Interviewer: One arginine on a strand of our target, a DUF1508 domain-containing protein from Betaproteobacteria, is touched by two helices of the starting minibinder at once.

The target reads: MSASFQLKKSVDGQFYFSLRAADGLSVLRSETYTTLASARNGIESVRKNAGTESRYAFEKSANGKSYFNLKAANGQIIGSSPLYADPNGAKQAADTVRHHAATAPVHDA

The 73-residue binder starts as: DDEGLSEEERELLAALQRMEDDLTAMYNNVGQELDRLELAGFAEEAARLDAILMRIYQRQRRRIREMIRRVRQ

The two are predicted to dock like this:
């Protein structure tokens, strides 16, 4: 139905999140955080930055596939997209973040 | 900054930065496959694998970042 954040825990107790599009597939995955509160702040950073076009850095992988990084105002990467076969896929994934991150609910694991 | 680095050091730094980007891209790609596994009805297995992959990814990423830091110091 709508995009949602998934708040997750690694086997060594670190927290991280992904943003899933309505089809259930992740378009953005975060770094790890040592506390749940920090991971929730990371989600809020995504919401804050998602509407700003200059925070998206579109890149090419070594195999020529397309992805993006979403950055905070200080240039730190908040999260990265999966690989897409062409730039259009990465742009569509970024559009999901841009249009939905601000209101996407958080689902705890 | 990279001032004061030899050309060989700059090339090594660029390669390490590319390695980190490639590692992250591969990890995120596997993450989408785990999303598909969940949609296929294997949610608990997908979640368990996701948690394991995150640990592996972060361990390897820390190693690359440490090498980058040492080249710059």
């Amino acid at each position: 139905m709508s995009a949602s954040f998934q708040l997750k825990k690694s086997v060594d107790g670190q927290f991280y999140f992904s943003l899933r599009a309505a089809d259930g597939l992740s378009v953005l995955r975060s770094e790890t955080y040592t506390t749940l509160a920090s991971a929730r702040n990371g989600i809020e950073s995504v919401r804050k930055n998602a509407g700003t076009e200059s925070r998206y850095a579109f890149e090419k992988s070594a195999n020529g596939k397309s992805y993006f990084n979403l950055k905070a105002a200080n240039g730190q990467i908040i999260g990265s997209s999966p690989l897409y076969a062409d730039p259009n896929g990465a742009k569509q994934a970024a559009d999901t973040v841009r249009h939905h991150a601000a209101t996407a609910p958080v689902h705890d694991a | 900054d990279d001032e004061g680095l030899s050309e060989e050091e700059r090339e090594l730094l660029a390669a390490l930065q590319r390695m980190e980007d490639d590692l992250t891209a591969m990890y995120n790609n596997v993450g989408q496959e785990l999303d598909r596994l969940e949609l296929a009805g294997f949610a608990e297995e997908a979640a368990r694998l996701d948690a394991i992959l995150m640990r592996i990814y972060q361990r390897q990423r820390r190693r690359i970042r440490e090498m980058i830091r040492r080249v710059r110091q």

What surrounds that arginine?

Designer: That is target R29. Binder helix 1 runs past it, meeting target R20, L25, S26 and S80 through L83, while helix 2 covers the region around target K8, V11, Y16 and T32. However believable, all structures and binding effects here are computed, not measured.

Interviewer: Each trial mutates the best design so far, the template. Does N28R/L39V make the association less stable?

Designer: Yes, it is predicted to be less stable. Binder N28 rests against target R29 and hydrogen-bonds to the backbone of S80 and S81. Arginine leaves R29 and the S80 backbone, reaching toward target Y67 and L83. Binder V39 meets target G24, while binder Q32 loses its bond to target S26. Neither mutation can be blamed separately.

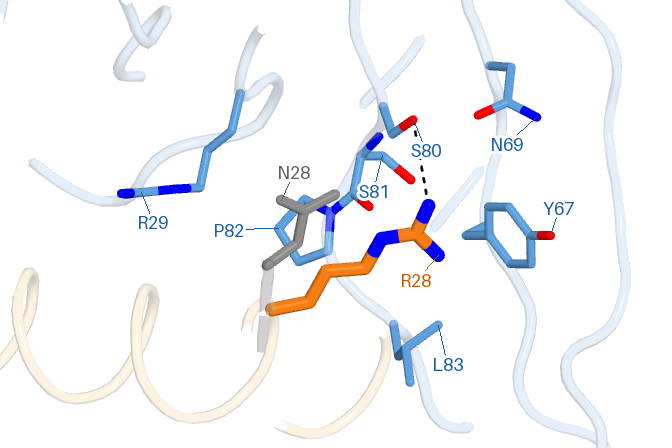
N28R, old side chain gray and new orange, with target residues including R29, Y67 and S80 in blue. The close-ups each come from a single predicted structure, whose polar contacts are dashed; the discussion ignores those that don't recur across predictions.

Interviewer: Would R18K/N29T bind better or worse than the template?

Designer: Better, by prediction, and both mutations carry forward. Binder R18 has no stable partner, whereas lysine hydrogen-bonds to target Y67 and the K60 backbone. Binder N29 only leans on target L83, whereas threonine bonds to its backbone. Binder D22 also engages target S61 and Y67. These polar contacts probably help, though the credit cannot be divided.

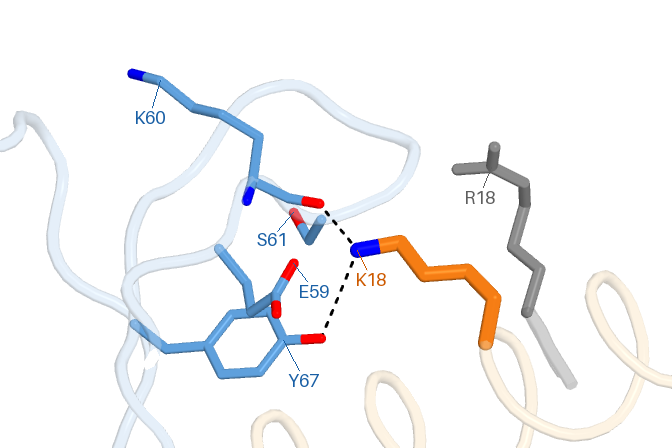
R18K beside target E59, K60, S61 and Y67.

Interviewer: What's the verdict on M26Y/Q58R?

Designer: Favorable, with stronger predicted binding, so both join the template. Binder Y26 sits against target L83, as methionine does. On helix 2, Q58 only grazes the target, while arginine lies against target Q14 and forms a salt bridge with D12. That pairing may contribute, but the tyrosine arrives with it.

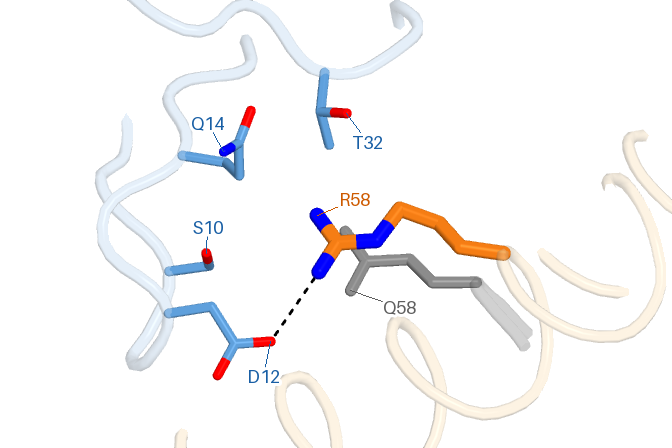
Q58R with target D12, Q14 and T32.

Interviewer: Does K18M/D35V compromise binding?

Designer: Yes, severely, according to the prediction. In the template, binder K18 bonds to the target K60 backbone, and binder D35 pairs with target R20 and hydrogen-bonds to S26. Neither hydrophobic replacement can make such bonds, which may explain the drop. The variant cannot be placed reliably, so its contacts are unknown.

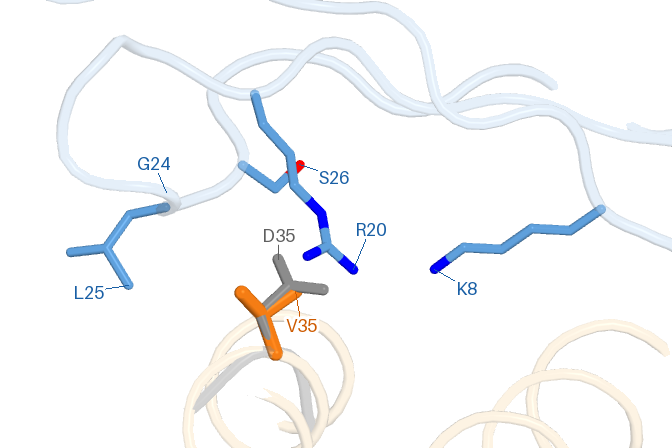
D35V with target R20, L25 and S26.

Interviewer: Is the complex less stable with R36W/R58Q?

Designer: Yes, computed stability falls. Tryptophan at binder position 36 rests on target L25, as arginine does, but binder L39 loses target G24. Binder Q58 trades the bridge to target D12 for a hydrogen bond to T32. Either mutation could be responsible.

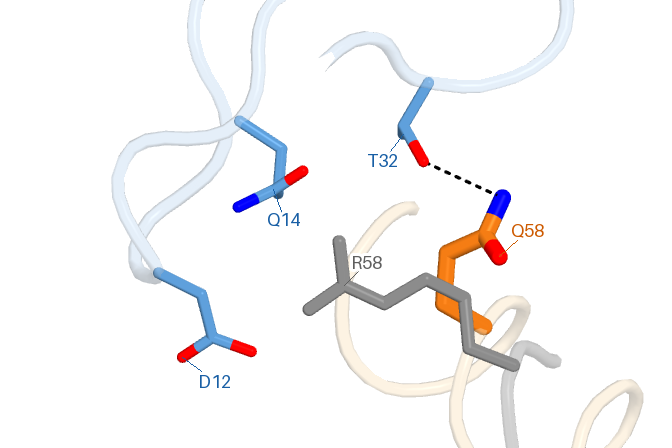
R58Q near target D12, Q14 and T32.

Interviewer: Would D21N/R61K bind better or worse?

Designer: Neither; it is predicted to be about the same, and the template stays. Binder N21 keeps aspartate's contact with target Y67. Binder K61 makes a salt bridge with target E31, which arginine only brushes, so a new charge pair need not bring a net gain.

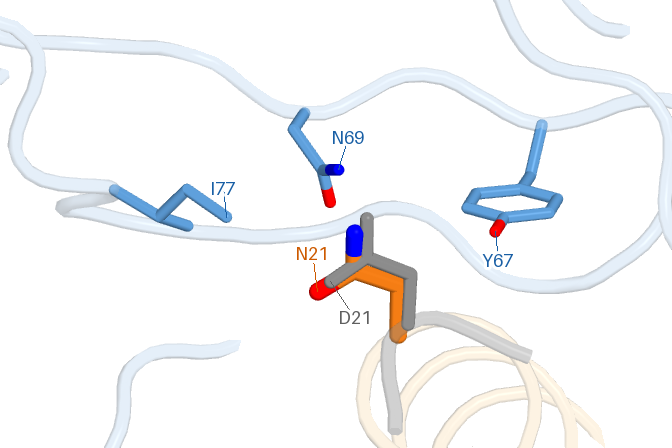
D21N beside target Y67, N69 and I77.

Interviewer: How does T29L fare?

Designer: Unfavorably, with weaker modelled binding. Leucine touches target L83 but has no hydroxyl to bond to its backbone. Binder A25 gains a backbone bond to that same residue, apparently too little compensation here.

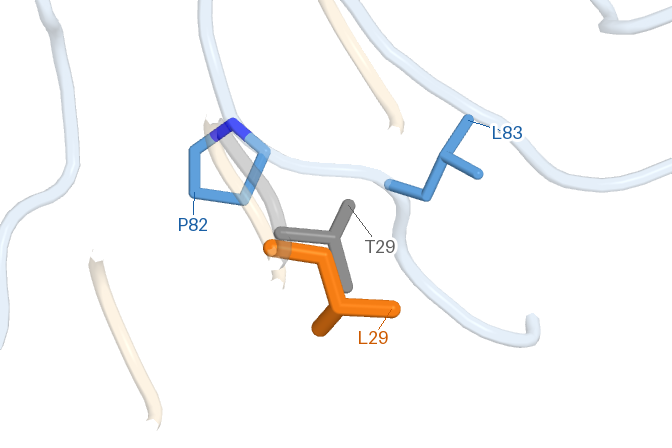
T29L next to target P82 and L83.

Interviewer: Does A51M compromise binding?

Designer: Yes, it is expected to. Both alanine and methionine at this helix 2 position contact target V11, and the distant binder K18 slips off target S61. Space may be tight, but the contacts don't explain the loss.

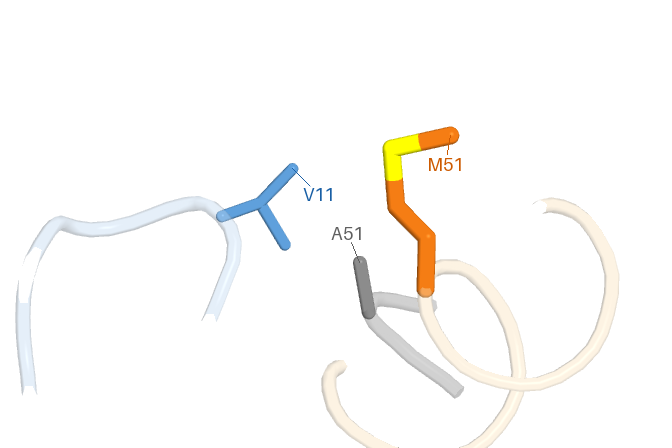
A51M beside target V11.

Interviewer: Does R36G destabilize the association?

Designer: No, predicted stability is about the same, and the template is unchanged. Glycine gives up most of binder R36's contact with target L25, which suggests that this contact contributes little.

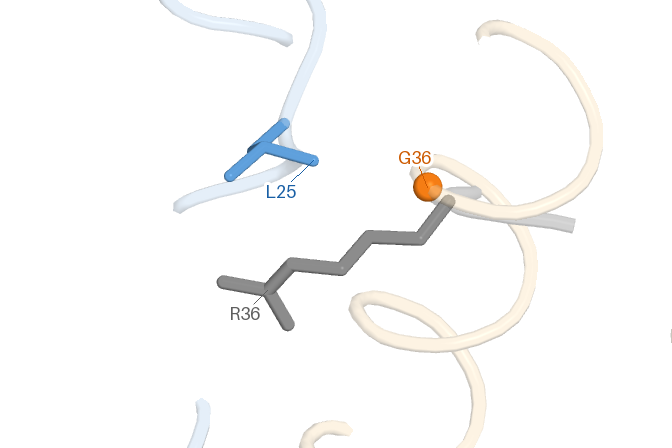
R36G with target L25.

Interviewer: Would K18M alone bind better or worse than the template?

Designer: Worse, in the prediction. Methionine settles against target A62 and cannot bond to the K60 backbone. Binder D21 and D22 also lose contacts with target Y67, so lysine may help seat this stretch of helix. The drop is smaller than with K18M/D35V, implying that D35V adds damage.

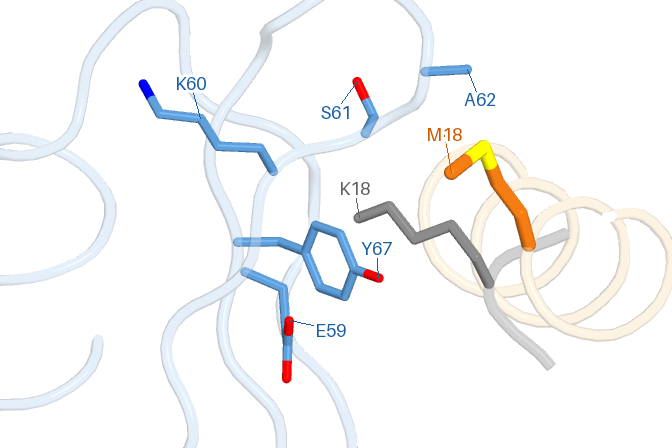
K18M among target K60, S61, A62 and Y67.

Interviewer: What's the verdict on M54N/R58Q?

Designer: Unfavorable: computed binding weakens. Binder M54 lies across target Y16 and T32, whereas the shorter, polar asparagine just skims target S10. Binder Q58 lacks the bridge to target D12. Helix 2 seems to lose grip, though each mutation's share is unknown.

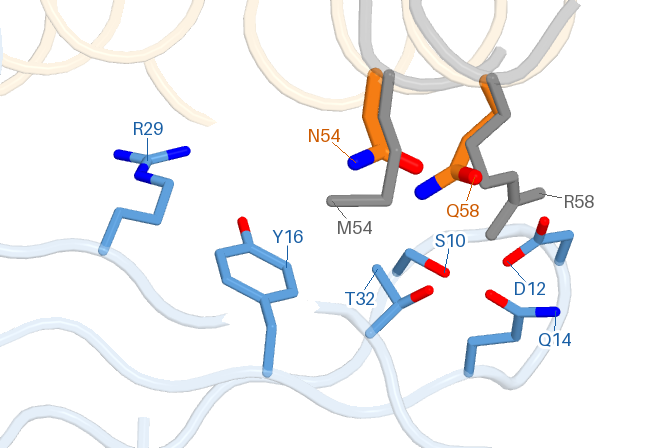
M54N/R58Q with target S10, D12, Y16 and T32.

Interviewer: Does K18W/E38T hurt binding?

Designer: Yes, predicted binding suffers. Binder W18 keeps the bond to the target K60 backbone, but binder D22 loses its bond to target Y67. Binder E38 forms salt bridges with target K8 and R20, while threonine finds no lasting partner. Lost charge pairing and added bulk are both plausible causes.

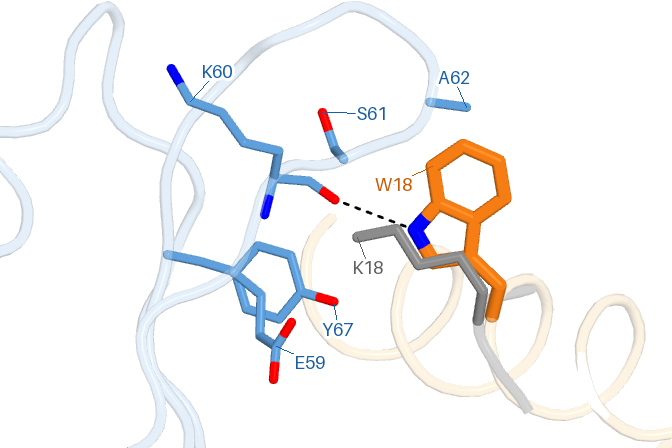
K18W near target K60, S61, A62 and Y67.

Interviewer: Does K18Y/D35N make the complex less stable?

Designer: Yes, far less stable, as modelled. Binder Y18 bonds to the backbone of target S61 and A62 instead of K60, and binder D22 again loses its bond to target Y67. Binder N35 retains the hydrogen bonds to target S26 but not the bridge to R20. Both variants lacking D35 fall steeply, suggesting that its charge matters, although both also alter position 18.

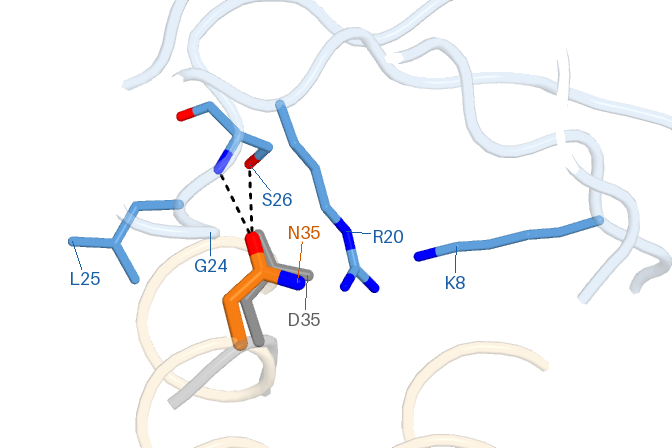
D35N facing target R20, L25 and S26.

Interviewer: Would Q32W/E38Y bind better or worse?

Designer: Far worse, by prediction, with no trustworthy arrangement to inspect. In the template, binder Q32 fits against target L25 and P82 and bonds to the S26 backbone, while binder E38 pairs with target K8 and R20. Large aromatics may crowd the first site and would remove the charge at the second.

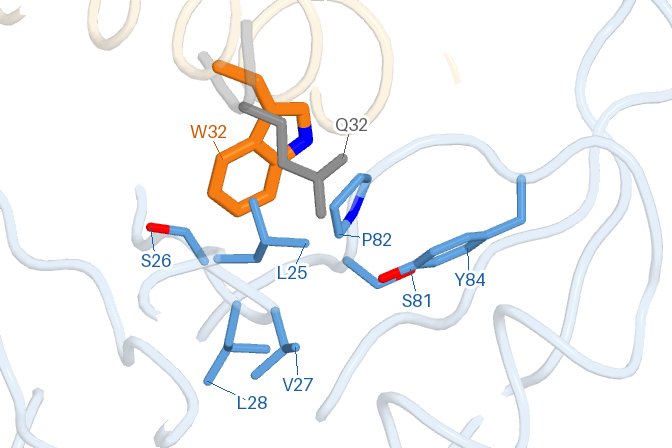
Q32W among target L25, S26, P82 and Y84.

Interviewer: What's the verdict on T29Y?

Designer: Indifferent: predicted binding shows no real change, so threonine stays. Like leucine, tyrosine rests on target L83 without the side-chain bond, and binder A25 bonds to that backbone instead. Here, though, binder Q32 also gains a hydrogen bond to target Y84, which may make up the difference.

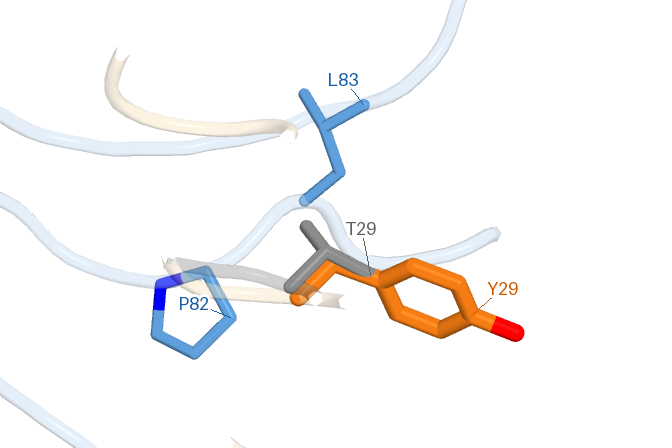
T29Y beside target P82 and L83.

Interviewer: Does D21R compromise binding?

Designer: No, it is a predicted improvement and enters the template. Binder D21 touches only target Y67. Arginine keeps that contact, extends to target I77 and forms a salt bridge with E59. Since neutral asparagine brings no gain in D21N/R61K, reach and positive charge probably count for more than removing the acid.

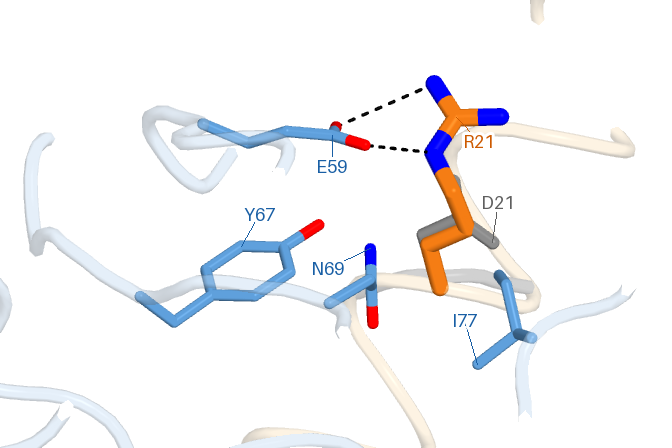
D21R with target E59, Y67 and I77.

Interviewer: Does K18E/R58G loosen the association?

Designer: Yes, the modelled complex is less stable. Binder E18 loses the bond to target K60, and binder R21 lets go of target E59 and Y67, perhaps because another acid disturbs that pairing. Binder G58 abandons target D12 and Q14 and hardly reaches T32. The two effects can't be separated.

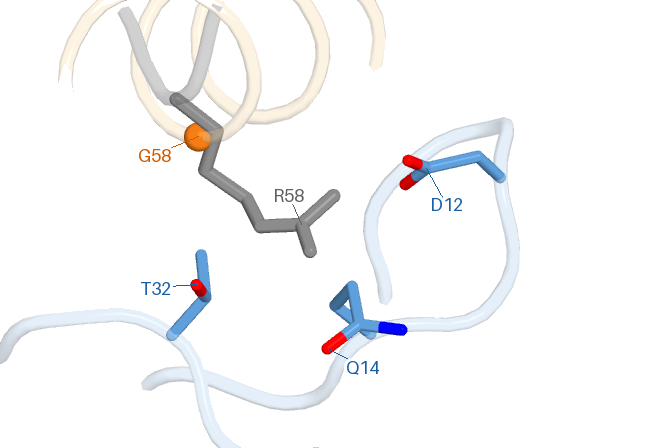
R58G near target D12, Q14 and T32.

Interviewer: Would R58P bind better or worse than the template?

Designer: Neither; the prediction is about level, and arginine stays. Proline touches target T32 but loses the hydrogen bond to it and the bridge to D12. It also tends to disrupt helices, so the contacts don't explain this tolerance. It cautions against crediting binder R58 for the outcomes of the paired mutations.

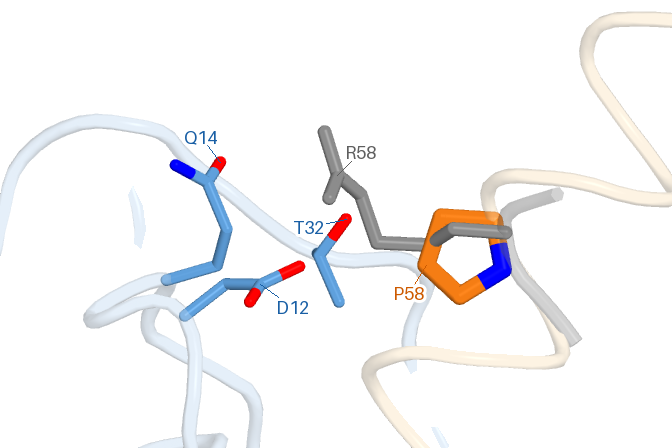
R58P with target D12, Q14 and T32.

Interviewer: Which design comes out best overall?

Designer: The one carrying R18K/D21R/M26Y/N29T/Q58R. It is predicted to bind far better than the start, with a confidently modelled interface.

Its sequence is: DDEGLSEEERELLAALQKMERDLTAYYNTVGQELDRLELAGFAEEAARLDAILMRIYRRQRRRIREMIRRVRQ

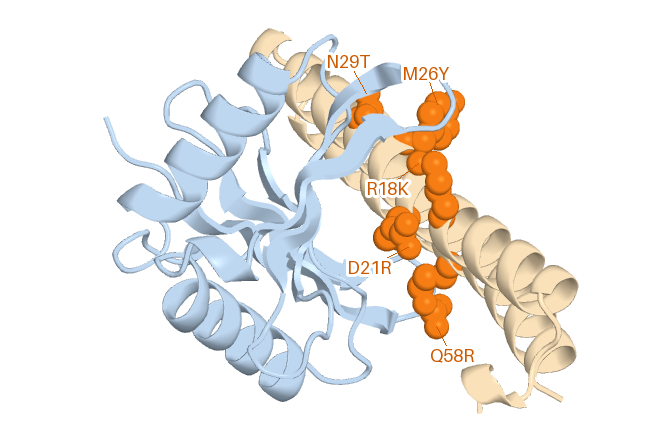
The whole final complex, target pale blue and binder pale orange, with side chains that differ from the start as orange spheres.

Interviewer: So what does this target want from a binder?

Designer: On helix 1, the predictions favor complementary charges and side chains that hydrogen-bond to the target's backbone. Single mutations support lysine at binder position 18, by target K60, and arginine at 21, by target E59 and Y67. At binder position 29, threonine or tyrosine suits target L83 better than leucine. Paired mutations suggest keeping binder D35 and E38 acidic opposite target R20, and keeping the amides of binder N28 and Q32 for the backbone of target S80 and S26.

On helix 2, they favor a small A51 by target V11 and, less certainly, a hydrophobic M54 on target Y16. Binder D50 bridges target K8 and R29 but is untested. Binder positions 36, 58 and 61 tolerate at least some change. The predictions argue against neutralizing binder D35, replacing K18 with a hydrophobic or acidic side chain, enlarging A51, or putting bulky aromatics at 32 and 38 together.